The target was a bacterial protein of the HicB family, best known as the antitoxins of HicAB toxin–antitoxin systems. Its site combined a helical surface, bearing charged and aromatic side chains, with neighbouring strands and a loop. The binder was a nanobody of 114 residues. All structures and binding outcomes here were computed, not measured.

Target sequence: MLKYKGYSGYVIYDDEARIFHGEVAGLKAVITFQGTTVDEIEHAFKESIDDYLDWCKERGVDPEKAYSGRFSLRMPSDLYVKIAAQAAQNGMSINSYIVNKLNTL

Starting nanobody: QVQLVESGGGLVQVGGSLRLSCVVSGSISSIKNIGWYRQAPGKRREMVADITSSGTIIYAGSVKGRFTISRDNAKKTSYLQMNNVKPEDTGVYYCRLYSDDVYWGQGTQVTVSS

Structure prediction before any mutation:
Amino acid sequence: MLKYKGYSGYVIYDDEARIFHGEVAGLKAVITFQGTTVDEIEHAFKESIDDYLDWCKERGVDPEKAYSGRFSLRMPSDLYVKIAAQAAQNGMSINSYIVNKLNTL
Amino acid sequence: QVQLVESGGGLVQVGGSLRLSCVVSGSISSIKNIGWYRQAPGKRREMVADITSSGTIIYAGSVKGRFTISRDNAKKTSYLQMNNVKPEDTGVYYCRLYSDDVYWGQGTQVTVSS
């Protein structure tokens, strides 16, 4: 993931258009950028963030902050019990155990 | 004088598509962004999509994956492609241009019917 000024970006190759397509992550607003090379897509990401910040200033609104990483998760109770047991076996909180497993993505 | 003329509004069924156009005429020194706003009855005018001079595109989250903004600099025209429209997309759609000042079009009505 690309990172700049506290924002993150995802990049996907679009093989039909033969370009890299990018999007800023973790915002309600959708901010997109594109480029044809690694250098171009990295520059486009930084430029899109700077443009977004200027766009917010012109409109008199506060920029969105990236997601805090806090959300509510609903899961089957049997899965919860399994995760709680696994976390306990590893000396971890349930939260830390889940985060550790997701980091393998 | 700078003028913004919207077209393409009308009645569209839920799940349908509609394409709006905004033609910019007159003398403009520099465009900082051009975009689309909408206003439903009893609600504040809200941003839908915007394109900056560097080509950055910003969408409201409510239209993610359904609307696409584009522009044709040679024709001085901005387009809003509205796909998979929903009843909440109903409203008056305004073209907005920001340069040295803010310019608005007169608006075009979009009505989504079931």

Residues were numbered sequentially along each chain, not by an antibody scheme. The target's helical surface offered Glu47, Ser48, Asp51, Tyr52, Trp55, Glu58 and Arg59, its strands Glu23 and Val30 to Thr32, and its loop Lys28 and Ala29. The nanobody met these with CDR2, CDR3 and several framework residues. Each variant was made from the incumbent, the best design so far, and compared with it.

The first mutation, T56D, replaced a CDR2 threonine that lay against the target's Ser48 and Asp51 and hydrogen-bonded to the latter. Predicted binding was far weaker. The variant could not be placed reliably on the target, perhaps because a carboxylate now faced another carboxylate.

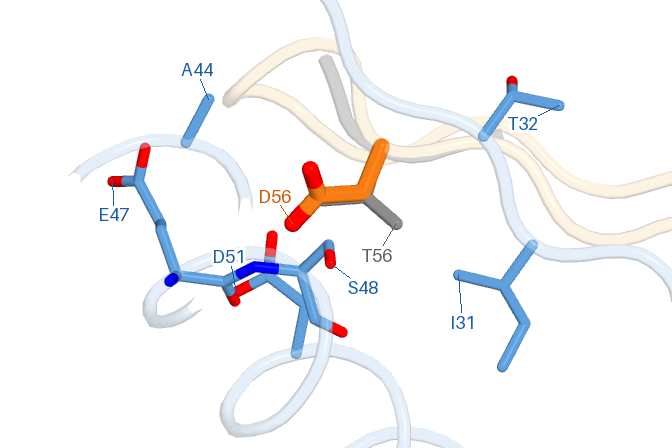
T56D laid onto the incumbent's pose near target Glu47, Ser48 and Asp51, with the old side chain gray, the new one orange and target residues blue. The close-ups each come from a single predicted structure, whose polar contacts are dashed; the text counts only contacts that most of the models share.

S54H changed a CDR2 serine that touched the target's Glu47 and hydrogen-bonded to its Asp51. By the model, this variant was more likely to bind, and it became the incumbent. Histidine kept the hydrogen bond and rested against both acids, suggesting that a larger polar ring covered this patch better.

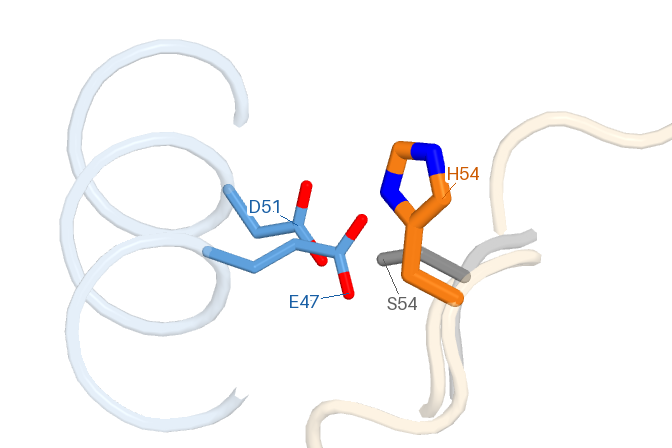
S54H beside target Glu47 and Asp51.

Tyr59 of CDR2, which paired with the target's Val30 through the backbone and leaned on it with its ring, was mutated in Y59D. The change was expected to hurt. The backbone bond survived but the side-chain contact did not, and a negative charge may have been unwelcome beside the nonpolar valine.

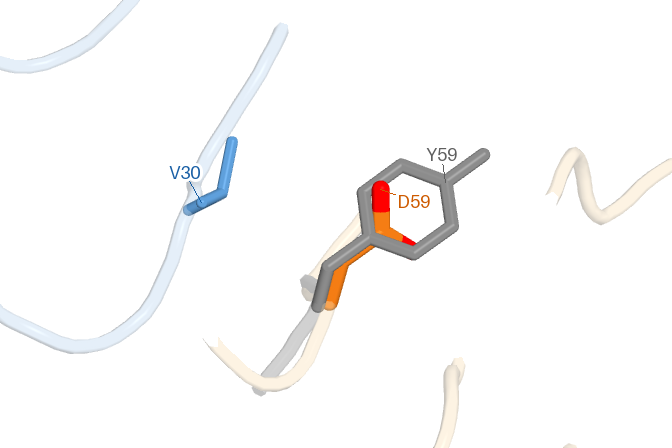
Y59D beside target Val30.

R96K exchanged the CDR3 arginine that formed a salt bridge with the target's Glu58. The model made binding much less likely. Lysine missed the bridge and sat near the target's positive Arg59. Charge alone was evidently insufficient, and arginine's reach and broad guanidinium group probably mattered.

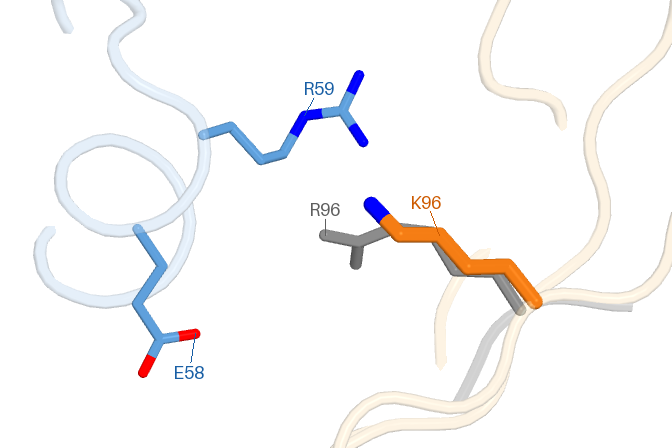
R96K with target Glu58 and Arg59.

T56Y and I58S came together, removing the threonine at the target's Ser48 and Asp51 and a CDR2 isoleucine nestled against its Ile31, Tyr52 and Trp55. Predicted binding fell sharply, and no dependable binding geometry emerged. Crowding by tyrosine, loss of hydrophobic contact, or both could have been responsible.

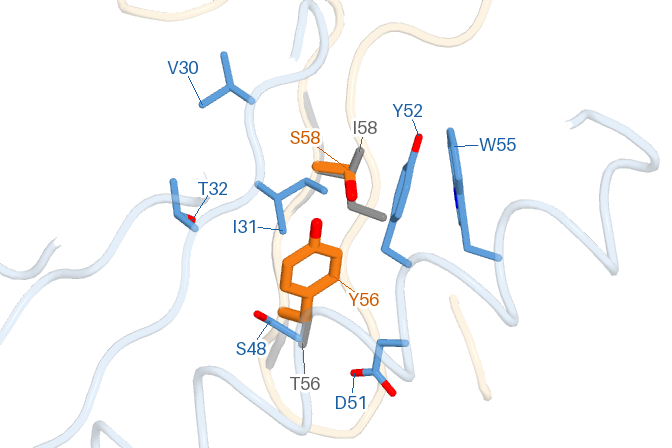
T56Y and I58S laid onto the incumbent's pose among target Ile31, Ser48, Asp51, Tyr52 and Trp55.

Y59A returned to the tyrosine that bonded to and lay on the target's Val30. Predicted binding was stronger, and the mutation joined S54H in the incumbent. Alanine kept only the backbone bond. Elsewhere, the binder's Tyr37 settled against target Arg59, while its Ile58 left target Ile31. The ring was thus dispensable, which implicated aspartate itself in the earlier loss, although the contacts did not clearly explain the gain.

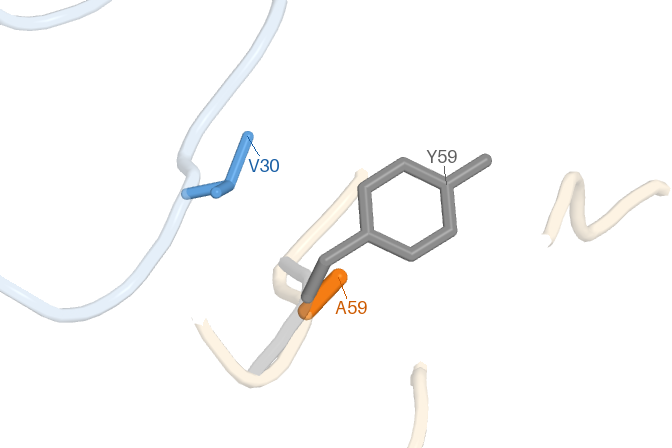
Y59A next to target Val30.

D50T and H54K altered two CDR2 residues. Asp50 had touched and hydrogen-bonded to the target's Trp55, and His54 by now did the same with both Glu47 and Asp51. The pair was expected to hurt badly. Threonine touched Trp55 without the hydrogen bond, and lysine formed a salt bridge with Glu47 but left Asp51. The new bridge apparently could not offset the losses, though neither mutation could be blamed alone.

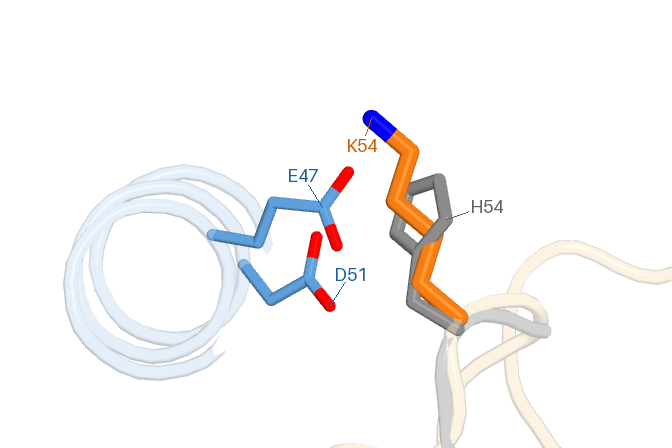
H54K with target Glu47 and Asp51.

G55D and I57F lay in CDR2 by the target's Thr32, which the glycine grazed and the isoleucine bound backbone to backbone. Together they were expected to help, and both entered the incumbent. Local contacts stayed the same, but the binder's Asp50 gained a salt bridge with target Arg59, and its Arg96 drew near that same positive residue. A small shift in seating may have been the cause, with the credit belonging to the pair.

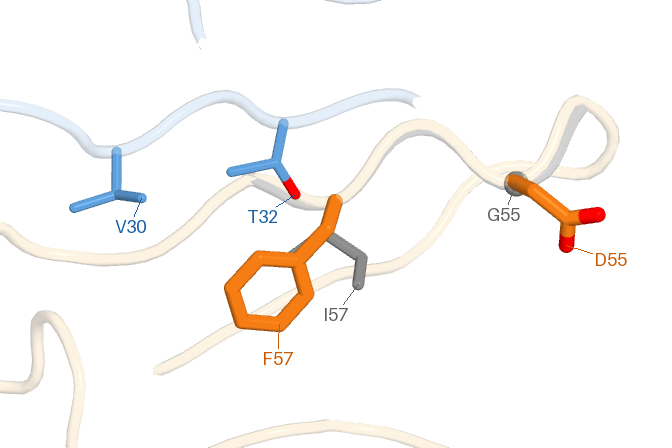
I57F and G55D near target Val30 and Thr32.

D50S and Y98P replaced the aspartate that now engaged the target's Trp55 and Arg59, and a CDR3 tyrosine resting on its Glu58. Binding was predicted to be much weaker. Both new residues made only glancing contact, and the binder's Arg96 lost its salt bridge. Serine's short reach or a CDR3 distorted by proline could each have contributed.

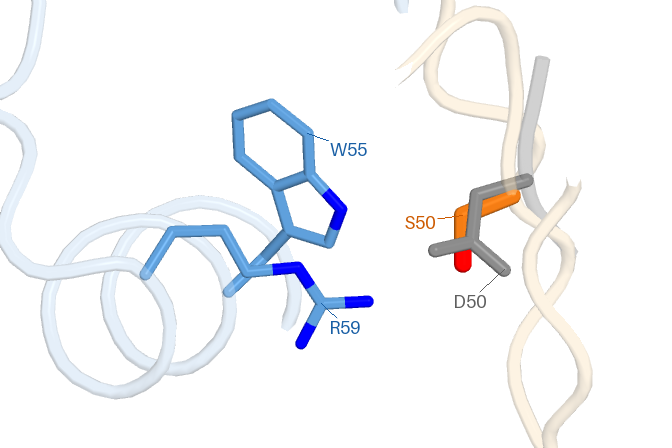
D50S facing target Trp55 and Arg59.

A59Y and R96H changed the alanine paired with the target's Val30 and the arginine bridged to its Glu58. This variant was far less likely to bind, by the model. Tyrosine regained its contact with Val30, while histidine lost the bridge and merely brushed target Arg59. Both changes were suspect, since tyrosine had already fared worse than alanine and the earlier replacement of arginine had been costly.

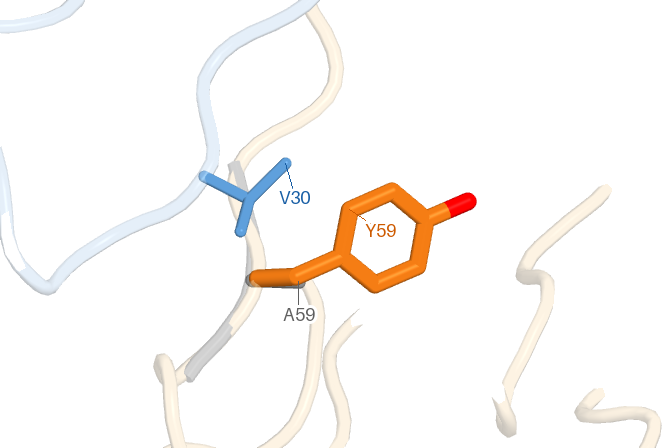
A59Y beside target Val30.

Y98N put a small amide in place of the ring lying on the target's Glu58. Predicted binding was essentially unchanged, and the incumbent stayed. Asparagine made the same contact, so an aromatic ring seemed unnecessary.

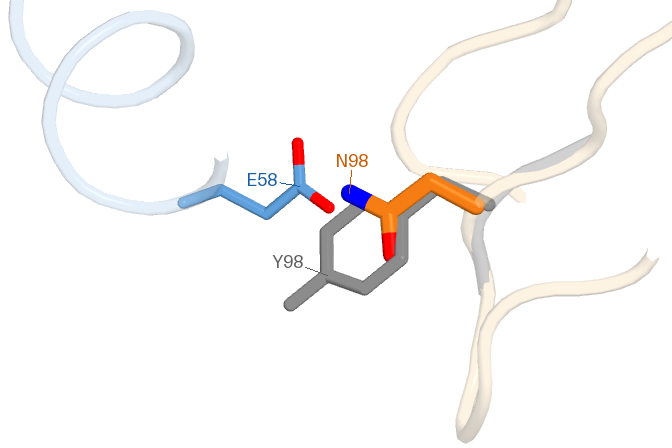
Y98N beside target Glu58.

T56N was combined with R96H, affecting the threonine at the target's Ser48 and Asp51 and the arginine paired with its Glu58. The model predicted a large loss of binding. Asparagine hydrogen-bonded to target Glu47 and Asp51 and still touched Ser48. Histidine again failed to bridge to Glu58, which paired with the binder's Lys32 instead. The missing arginine was a plausible cause, but asparagine's effect was not isolated.

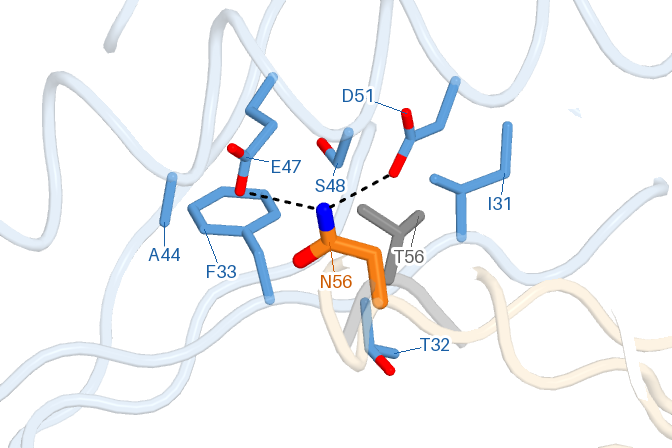
T56N among target Glu47, Ser48 and Asp51.

D50G and D55E replaced the aspartate holding the target's Trp55 and Arg59 and the one skimming its Thr32. Predicted binding was weaker. Glycine scarcely reached Trp55, and glutamate stayed peripheral. The binder's Tyr37 lost its hydrogen bond to target Arg59 and Arg96 lost its bridge, while its Lys32, Asn33 and Met47 found new contacts. This rearrangement suggested that Asp50 had helped organize its neighbours.

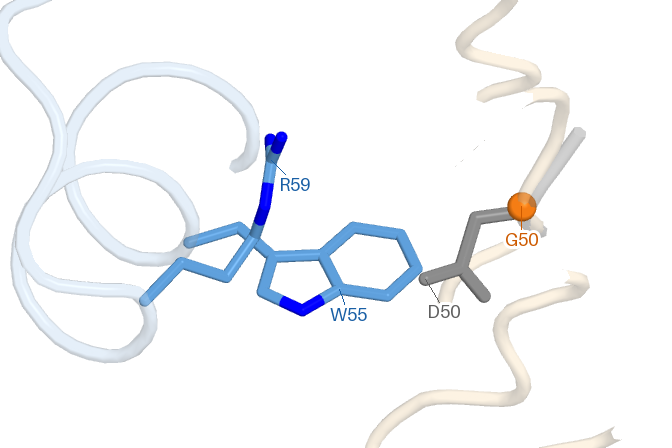
D50G opposite target Trp55 and Arg59.

Y98H offered a different ring in place of the tyrosine on the target's Glu58. It was expected neither to help nor to hurt. Histidine preserved the contact, again suggesting a tolerant position.

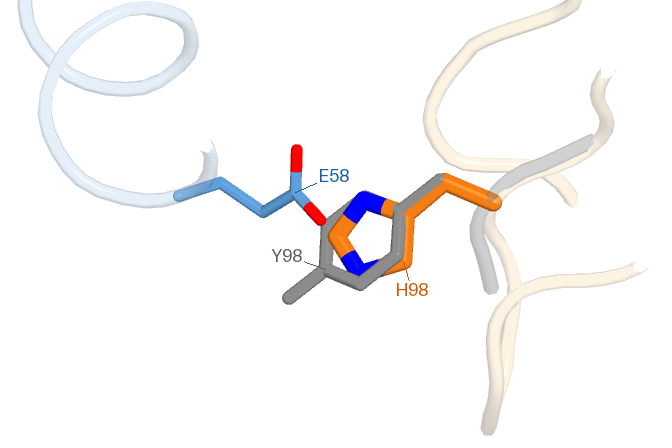
Y98H against target Glu58.

D55E, now alone, lengthened the CDR2 acid that skimmed the target's Thr32. The model found binding about as likely as before. Glutamate only brushed target Thr32 and Gln34, and its neutrality pointed to D50G as the likely source of the loss when the two were combined.

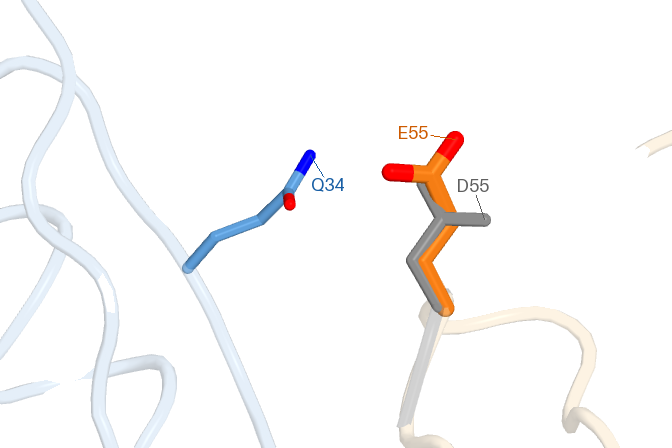
D55E near target Gln34.

D50E lengthened the acid that engaged the target's Trp55 and Arg59. Predicted binding held level. Glutamate kept the hydrogen bond and contact with Trp55 but gave up the salt bridge, while the binder's Arg96 was no longer close to target Arg59. The bond to tryptophan therefore seemed more important than the bridge, though reduced repulsion may have compensated.

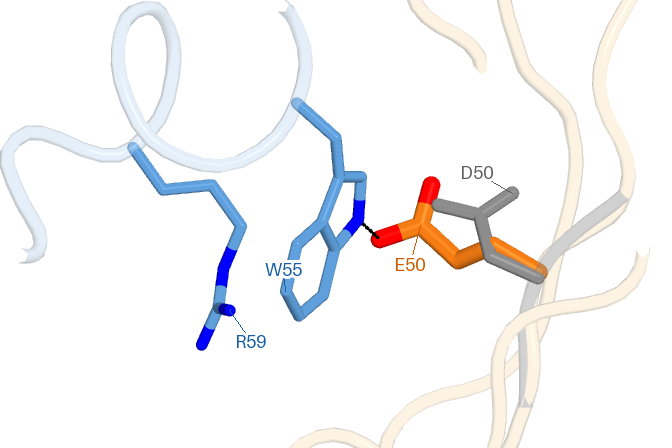
D50E with target Trp55 and Arg59.

Y98K introduced a positive charge where tyrosine lay on the target's Glu58. It made no appreciable difference to predicted binding. Lysine touched the glutamate without forming a salt bridge, so placing an opposite charge nearby was evidently not enough.

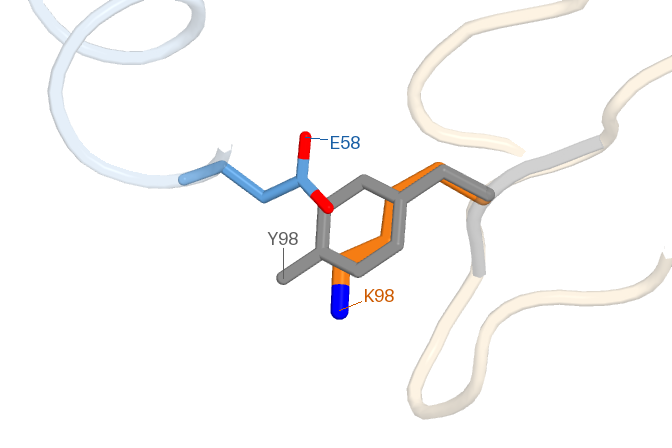
Y98K alongside target Glu58.

The best design overall carried S54H, G55D, I57F and Y59A. Its interface was modelled with confidence, and its predicted binding was far stronger than that of the starting nanobody.

Final nanobody: QVQLVESGGGLVQVGGSLRLSCVVSGSISSIKNIGWYRQAPGKRREMVADITSHDTFIAAGSVKGRFTISRDNAKKTSYLQMNNVKPEDTGVYYCRLYSDDVYWGQGTQVTVSS

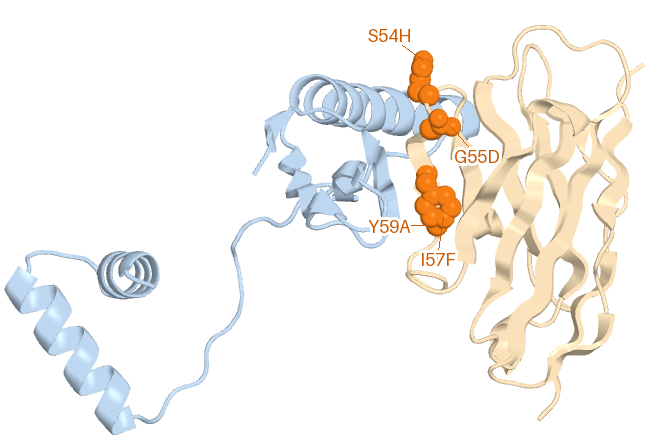
The whole final complex, with the target pale blue, the binder pale orange and side chains that differ from the start as orange spheres.

On the helical surface, the predictions favored neutral hydrogen-bond donors facing the target's Glu47 and Asp51, supplied by the binder's Thr52, His54 and Thr56. They favored aspartate or glutamate at binder position 50, bonded to target Trp55, and arginine at 96, bridged to target Glu58. The binder's hydrophobic Met47 and Ile58 covered Trp55, its Tyr37 bonded to target Arg59 and its Lys64 paired with target Glu23, although none of these four was varied alone.

Along the target's strand, the predictions favored backbone pairing through binder positions 57 and 59, with a small neutral side chain at 59, and Phe57 together with an acid at 55. Position 98 accepted tyrosine, asparagine, histidine or lysine. The changes to avoid were aspartate at 56 or 59 and the loss of Arg96 and, on less direct evidence from paired mutations, a small uncharged residue at 50, lysine at 54, bulk at 56, serine at 58 and proline at 98.